# Redesigning a minibinder against a YCII-related protein

The target is a bacterial YCII-related domain-containing protein, or possibly one domain of it. Its site combines a helical face of mixed charged and hydrophobic residues with a neighbouring strand, a loop and the C-terminal region.

Target sequence: MITYLTKNHNPYFLYFIVPFIFFLNGAVHGQNSSFDKGLANELGADQYGMKKYVMALLYAGENQNLSQEEKVRLQKEHLKNIQKLATEGKLVLAGPFMDDKALRGIYIFDVPTIEEAEALTATDPAIQARSLKMELKPWYGSAALLRVNKVHEKIAQKQP

Starting binder, 86 residues: MSAVFELPLSDSGKAYFYASEKDGSISFFSPDGSSVPPSEVLLQAFKDIGMPEERARELLRELEEKGLEKMSMDEFFDHILDFLKR

Computed backbone of the complex, before any changes:
């Protein structure tokens, strides 16, 4: 009971300390000599080095009536569309999941909105034929992802 | 781009290929880093879409004669599509 009374003697102190702690963390990083303003601007990084993307979650499509030829043709057309988006700088990352479940993999698009990501994929024949399905999610990630391909070239023994 | 694509022709065991953005060449691998040869990966993928094994082996032989290591993604899929029409 006594400790409770002393704990309540300055309720406003807690409110000021919480915001002040957050400001102190910012002030401690105010001398970030590693910060590269030019690179941050080039990559569209916010004050935390982050940016908005759209992540696509890839599923097998619902159309189960596709022939062998249709499956192969639609896969070709999908990969061509994805290569085009990668060449245009719209697709930043692609990776399959390594488990054996309905969720097959992810793409990360360098666009700020779901509507823009939908526009990128709306003409994909695999999506139109329901051979492939995408679930699009707004995603907050490091702007450094835009440099992943450059670093990857230096660490892959098999050249792309 | 550092991109790995699932081989959509395989319903059993995961098989993947890497397509070079630079020159369009393709490389096949398994997700566990095993030494599974590209031929075994492709054979299973062709069978998984319903191709009889003897036809799948014929298609694979034609692709191997063309040179999988130097084949573009377009050449790879176009060859398969032409084969399926026969």
């Amino acid at each position: 009971m006594i400790t409770y009374l002393t704990k309540n003697h300055n309720p406003y102190f807690l409110y000021f300390i919480v915001p002040f702690i957050f400001f102190l963390n910012g002030a401690v990083h105010g001398q970030n000599s590693s910060f590269d303003k030019g690179l941050a601007n080039e990559l569209g990084a916010d004050q935390y080095g982050m940016k908005k993307y759209v992540m696509a979650l890839l599923y097998a499509g619902e159309n189960q009536n596709l022939s062998q030829e249709e499956k192969v043709r639609l896969q070709k057309e999908h990969l061509k569309n994805i290569q085009k988006l990668a060449t245009e700088g719209k697709l930043v990352l692609a990776g399959p999941f390594m488990d054996d479940k309905a969720l097959r993999g992810i793409y990360i698009f360098d666009v700020p909105t779901i509507e823009e990501a939908e526009a990128l994929t709306a003409t994909d024949p695999a999506i139109q034929a329901r051979s492939l399905k995408m679930e699009l999610k707004p995603w907050y990630g490091s702007a450094a992802l835009l440099r992943v391909n450059k670093v990857h070239e230096k660490i892959a023994q098999k050249q792309p | 781009m550092s991109a790995v694509f699932e081989l959509p022709l395989s319903d059993s065991g995961k098989a993947y290929f890497y397509a070079s953005e630079k020159d369009g060449s393709i490389s096949f691998f398994s997700p566990d880093g095993s030494s599974v040869p590209p031929s075994e990966v492709l054979l299973q993928a062709f069978k998984d879409i319903g191709m009889p094994e003897e036809r799948a082996r014929e298609l694979l032989r034609e692709l191997e004669e063309k040179g999988l290591e130097k084949m573009s993604m377009d050449e790879f899929f176009d060859h398969i599509l032409d084969f399926l029409k026969r």

All structures and binding outcomes here are computed, not measured. Each mutant is made from the baseline, the best design so far, and compared with it. Edited residues belong to the binder, and their contact partners to the target.

## 1. S2K, K14T, L81K

Ser2 hydrogen-bonds to target Asn149 and His152, Lys14 lies against Asp100, and Leu81 against Glu69, Val72 and Arg73. Predicted binding is greatly reduced. The mutant cannot be placed reliably, so contacts offer no explanation, though a charge at the largely nonpolar Leu81 contact may be costly.

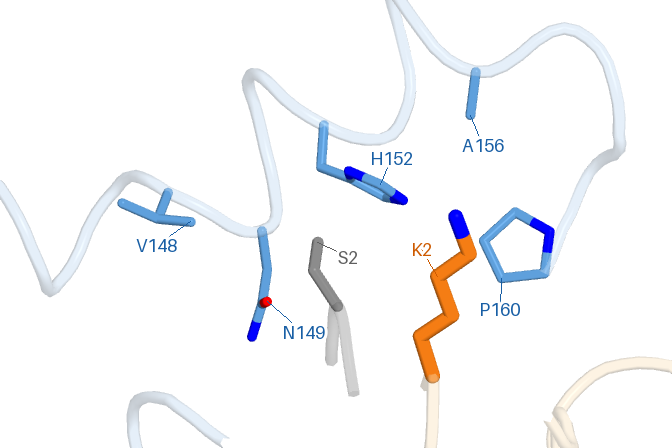
S2K overlaid on the earlier pose near target Asn149 and His152, with the old side chain gray, the new orange and target residues blue. These views use one predicted model apiece and draw its polar contacts as dashes; the discussion ignores those that don't recur across predictions.

## 2. K85R

Lys85, on the binder's third helix, grazes target Glu69. Neither mutant nor baseline is predicted to bind better. Arginine forms a salt bridge with Glu69, perhaps offset by contacts lost at binder Met1 and Tyr18. The edit is dropped.

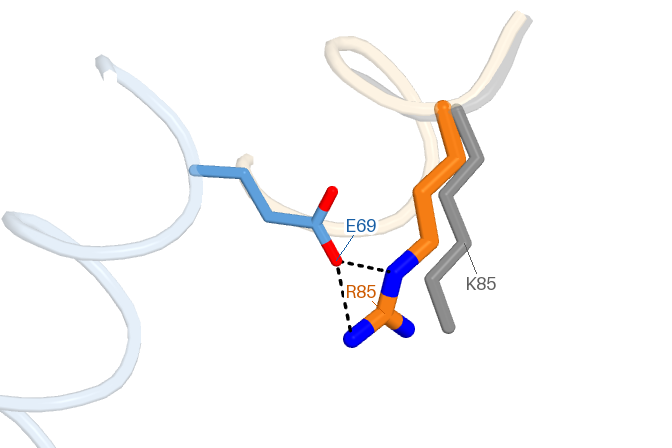
K85R with target Glu69.

## 3. F5Y, D78P, K85Q

Phe5 rests on target Leu79 and Ile82, Asp78 pairs with Lys76, and Lys85 skims Glu69. These edits severely hinder modelled binding. No dependable pose emerges. Proline removes the charge and could distort the third helix, but its effect is not isolated.

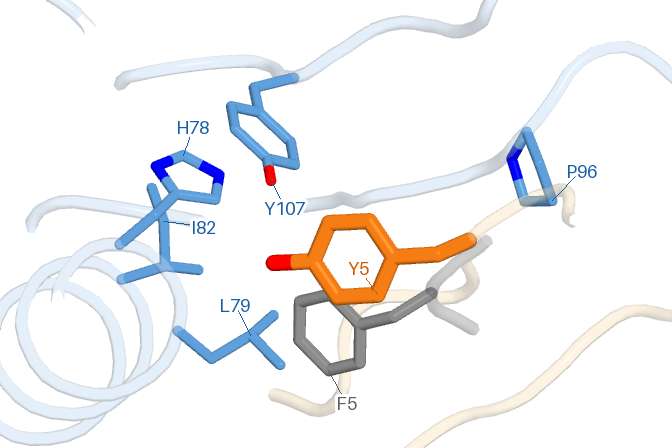
F5Y overlaid on the earlier pose, with target Leu79 and Ile82.

## 4. V4A, L7Q

Val4 touches target Pro96, while Leu7, on the first strand, has no steady partner. Predicted binding is essentially unchanged, and the baseline stays. Gln7 reaches Gln75 and His78, but Ala4 only brushes Ala94, and binder Pro8 and Ile49 lose contacts, so gains and losses may cancel.

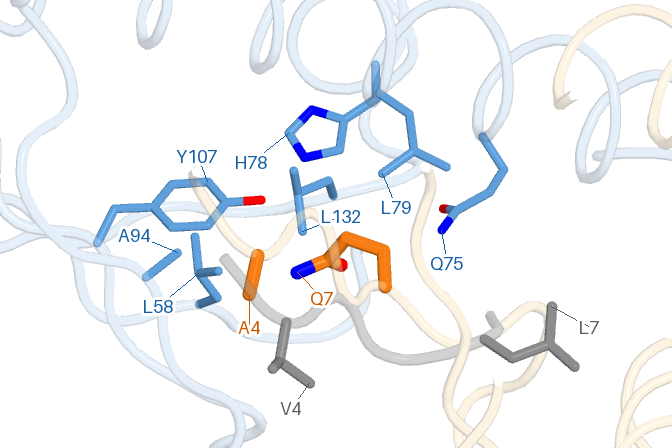
V4A and L7Q with target Gln75, His78 and Ala94.

## 5. P8S

Pro8, on the first strand, sits against target Gln75. The prediction favors neither design, so proline stays. Serine makes only glancing contact with Gln75 and Arg104; a new backbone hydrogen bond from binder Glu6 to Gln75 may compensate.

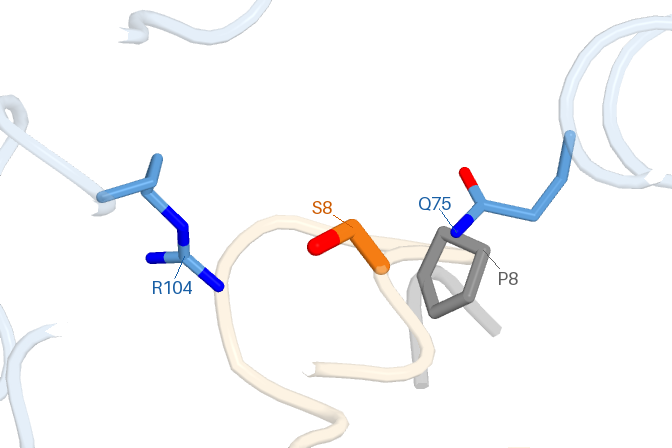
P8S with target Gln75 and Arg104.

## 6. K22R

Loop residue Lys22 has no stable target contact. The edit is computed to be binding-neutral and is not kept. Arginine finds no partner either, which probably explains the indifference.

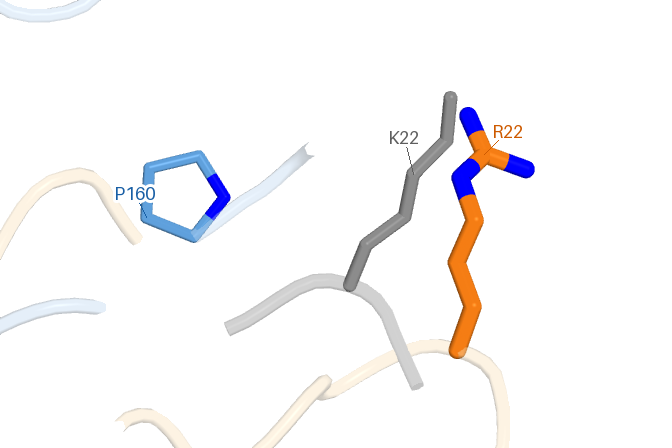
K22R with target Pro160.

## 7. S10F, D11Y

Ser10 and Asp11, on the first strand, make no steady contact with the target. Predicted binding improves, and both edits are carried forward. The pose shifts, and Phe10 lies against target Asp99 and Asp100 while Tyr11 stays unengaged. A ring covering that loop is the likelier contributor, though the edits are not separated.

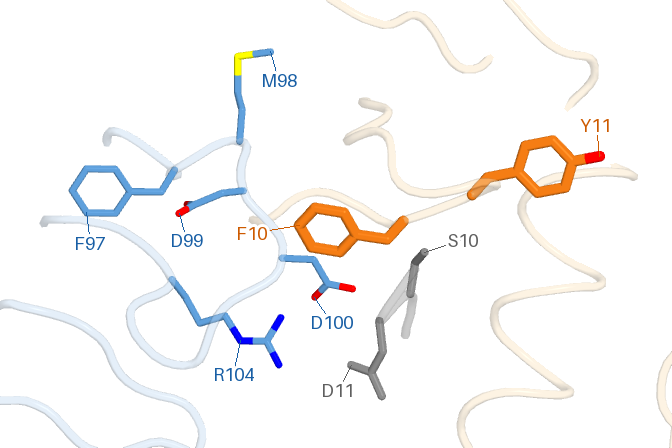
S10F and D11Y near target Asp99 and Asp100, with the old binder overlaid on the new pose.

## 8. L7E

Leu7 now lightly touches target Pro96 and Arg104. The mutant is the better predicted binder and becomes the baseline. Glu7 forms a salt bridge with Arg104, a charge pairing that leucine cannot offer and a plausible source of the gain. Binder Tyr18 also gains a hydrogen bond to Gln75.

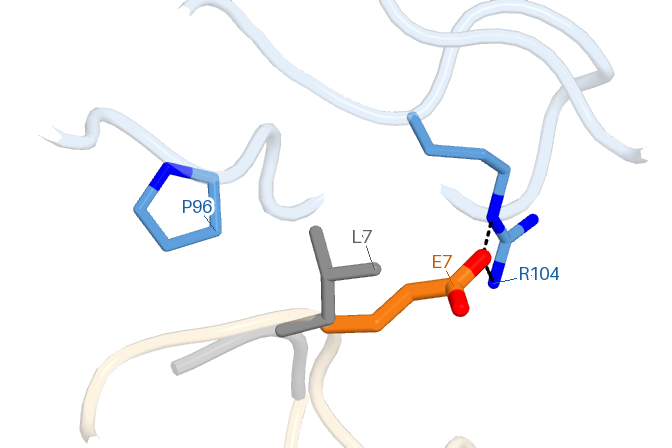
L7E with target Pro96 and Arg104.

## 9. V4A, E6Y, E7Q

Val4 now contacts target Gln83, Glu6 lies against Leu79 and Ile82 and hydrogen-bonds to Tyr107, and Glu7 pairs with Arg104. Together the edits help modelled binding, and all are kept.

Ala4 makes only light contacts, Tyr6 meets Pro160, and Gln7 hydrogen-bonds to Gln75 while resting on Leu79. Removing a carboxylate from hydrophobic surroundings may outweigh the lost salt bridge. Ala4 with Gln7 is neutral in mutant 4, which points toward E6Y, but the background differs.

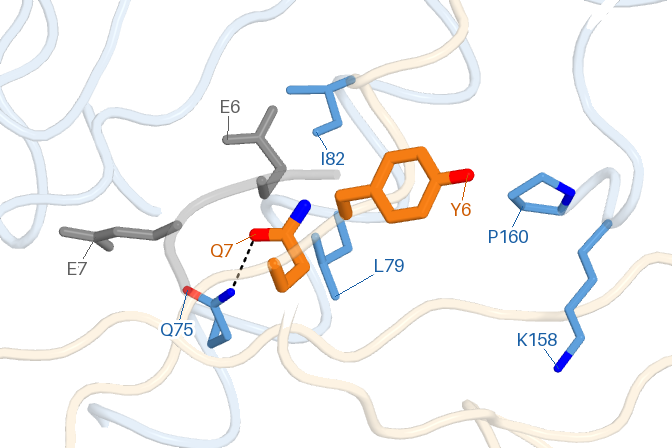
E6Y and E7Q near target Gln75, Leu79 and Pro160, with the old binder overlaid on the new pose.

## 10. F5I

Phe5, in the N-terminal loop, now leans on target Gln83. Computed binding improves, making this the baseline. Ile5 keeps Gln83 and adds Ile82 and Leu91, suggesting that a compact branched side chain fits this patch better than a ring. Binder Met1 and Ser2 gain contacts, and Lys22 forms a salt bridge with target Glu153.

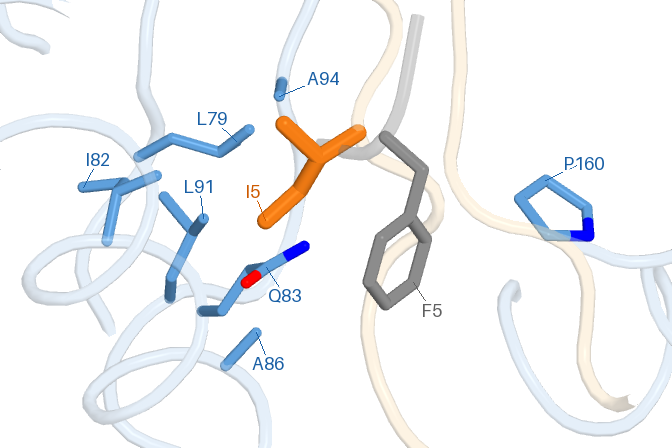
F5I with target Ile82, Gln83 and Leu91.

## 11. F10S, A15P, I49V

Phe10 covers target Met98, Asp99 and Asp100, Ala15 touches Met98, and Ile49 meets Lys71. The baseline is the better predicted binder by far. Ser10 gives up that cover for a backbone hydrogen bond to Arg104, Pro15 moves to Asp100, and Val49 retains Lys71. Losing the ring and putting proline in the second strand could both contribute.

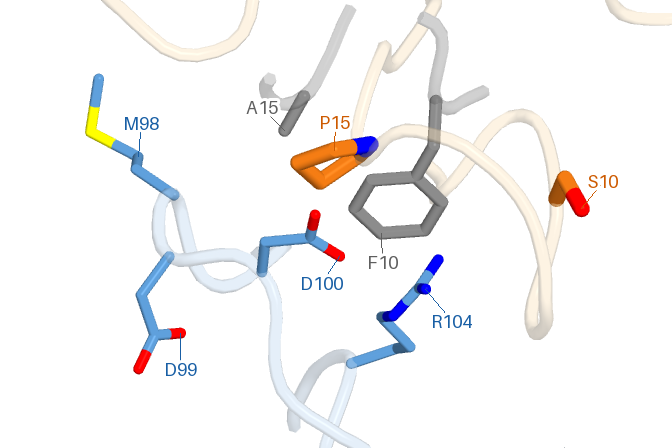
F10S and A15P near target Met98, Asp100 and Arg104, with the old binder overlaid on the new pose.

## 12. K22A

Lys22 now pairs with target Glu153 and hydrogen-bonds to Gln159 through backbone and side chain. The edit hinders predicted binding, so lysine stays. Alanine scarcely reaches Gln159, and the pose shifts. A position that is idle in mutant 6 appears to have become an anchor.

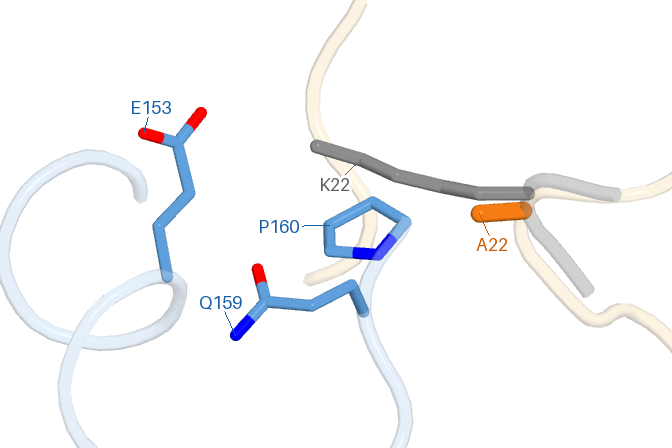
K22A with target Glu153 and Gln159.

## 13. F17I

Phe17, on the second strand, lies over target Pro96 and Met98. Modelled binding falls sharply. Ile17 holds no steady contact, and the pose moves. Hydrophobicity alone seems insufficient here, as isoleucine lacks the ring's reach and flat face.

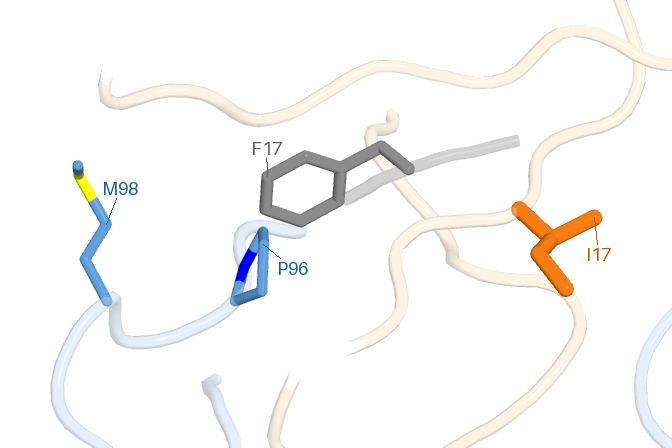
F17I with target Pro96 and Met98.

## 14. S2N, P31F, G50T

All three sit in loops: Ser2 touches target Ala86, Pro31 touches Met98, and the Gly50 backbone hydrogen-bonds to Gln68. The prediction strongly favors the baseline. The contacts do not explain this, since all three persist, Asn2 adds Thr87, and Thr50 adds a hydrogen bond to Gln68. Replacing proline and glycine may disturb the loops' shapes.

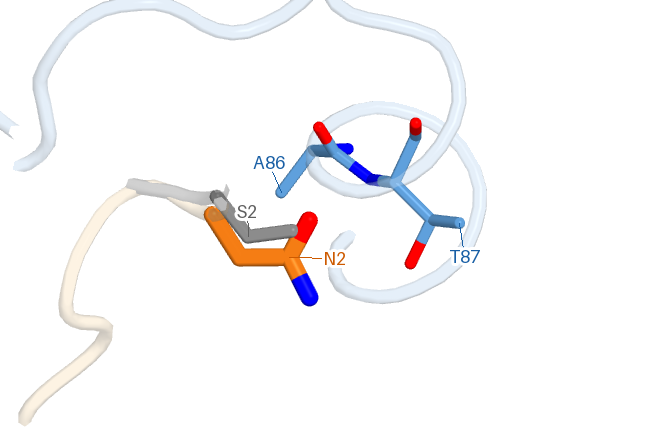
S2N with target Ala86 and Thr87.

## 15. Y18R, A19G

On the second strand, Tyr18 grazes target Gln75 and Ala19 grazes Pro160. These edits greatly hinder computed binding. Arg18 settles against Pro160 and Gly19 stays marginal, while the pose shifts and binder Met1 and Ser2 lose contacts. Glycine may loosen the strand, although neither edit is tested alone.

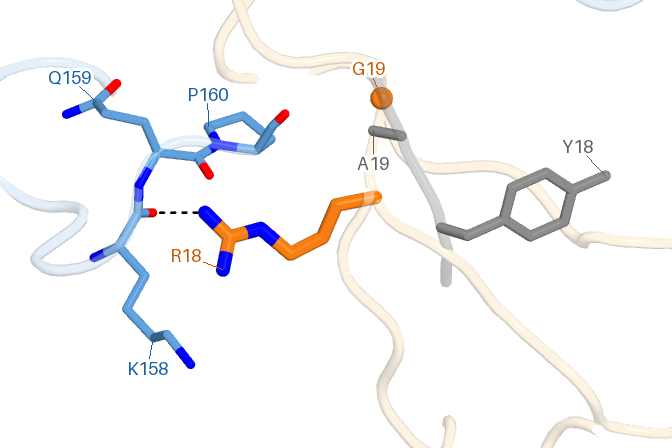
Y18R and A19G near target Gln159 and Pro160, with the old binder overlaid on the new pose.

## What the target wants

The best design is mutant 10, predicted to bind far better than the start. It carries V4A, F5I, E6Y, L7Q, S10F and D11Y.

Final sequence: MSAAIYQPLFYSGKAYFYASEKDGSISFFSPDGSSVPPSEVLLQAFKDIGMPEERARELLRELEEKGLEKMSMDEFFDHILDFLKR

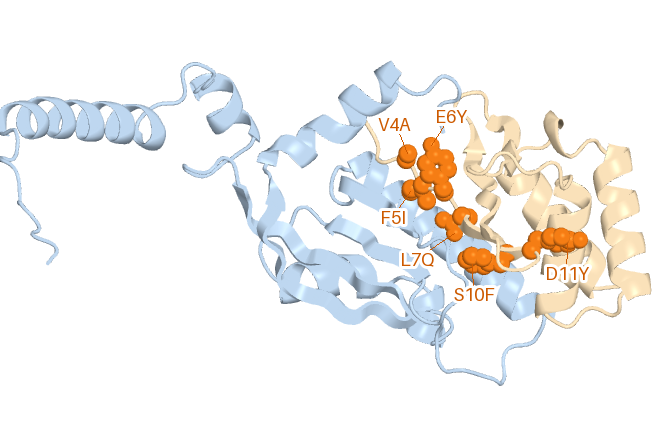
The final complex, with the target pale blue, the binder pale orange and side chains that differ from the start as orange spheres.

The predictions favor aromatic cover for the target stretch from Pro96 to Asp100, most clearly from binder Phe17 and probably from Phe10. They favor a branched aliphatic residue at position 5, against target Ile82 and Leu91, and lysine at 22, reaching Glu153 and Gln159. Binder Ala4, Tyr6 and Gln7 are supported as a group.

The binder's third helix keeps its starting contacts: hydrophobic Phe77, Ile80, Leu81 and Leu84 surround target Val72, while Asp74 and Asp78 pair with target Lys80 and Lys76. None of these positions is tested alone.

The predictions disfavor trimming binder Phe17 or Lys22. With less certainty, because those edits come in groups, they also argue against charge at position 81, proline in a helix or strand, glycine in the second strand, and replacing loop residues Pro31 and Gly50.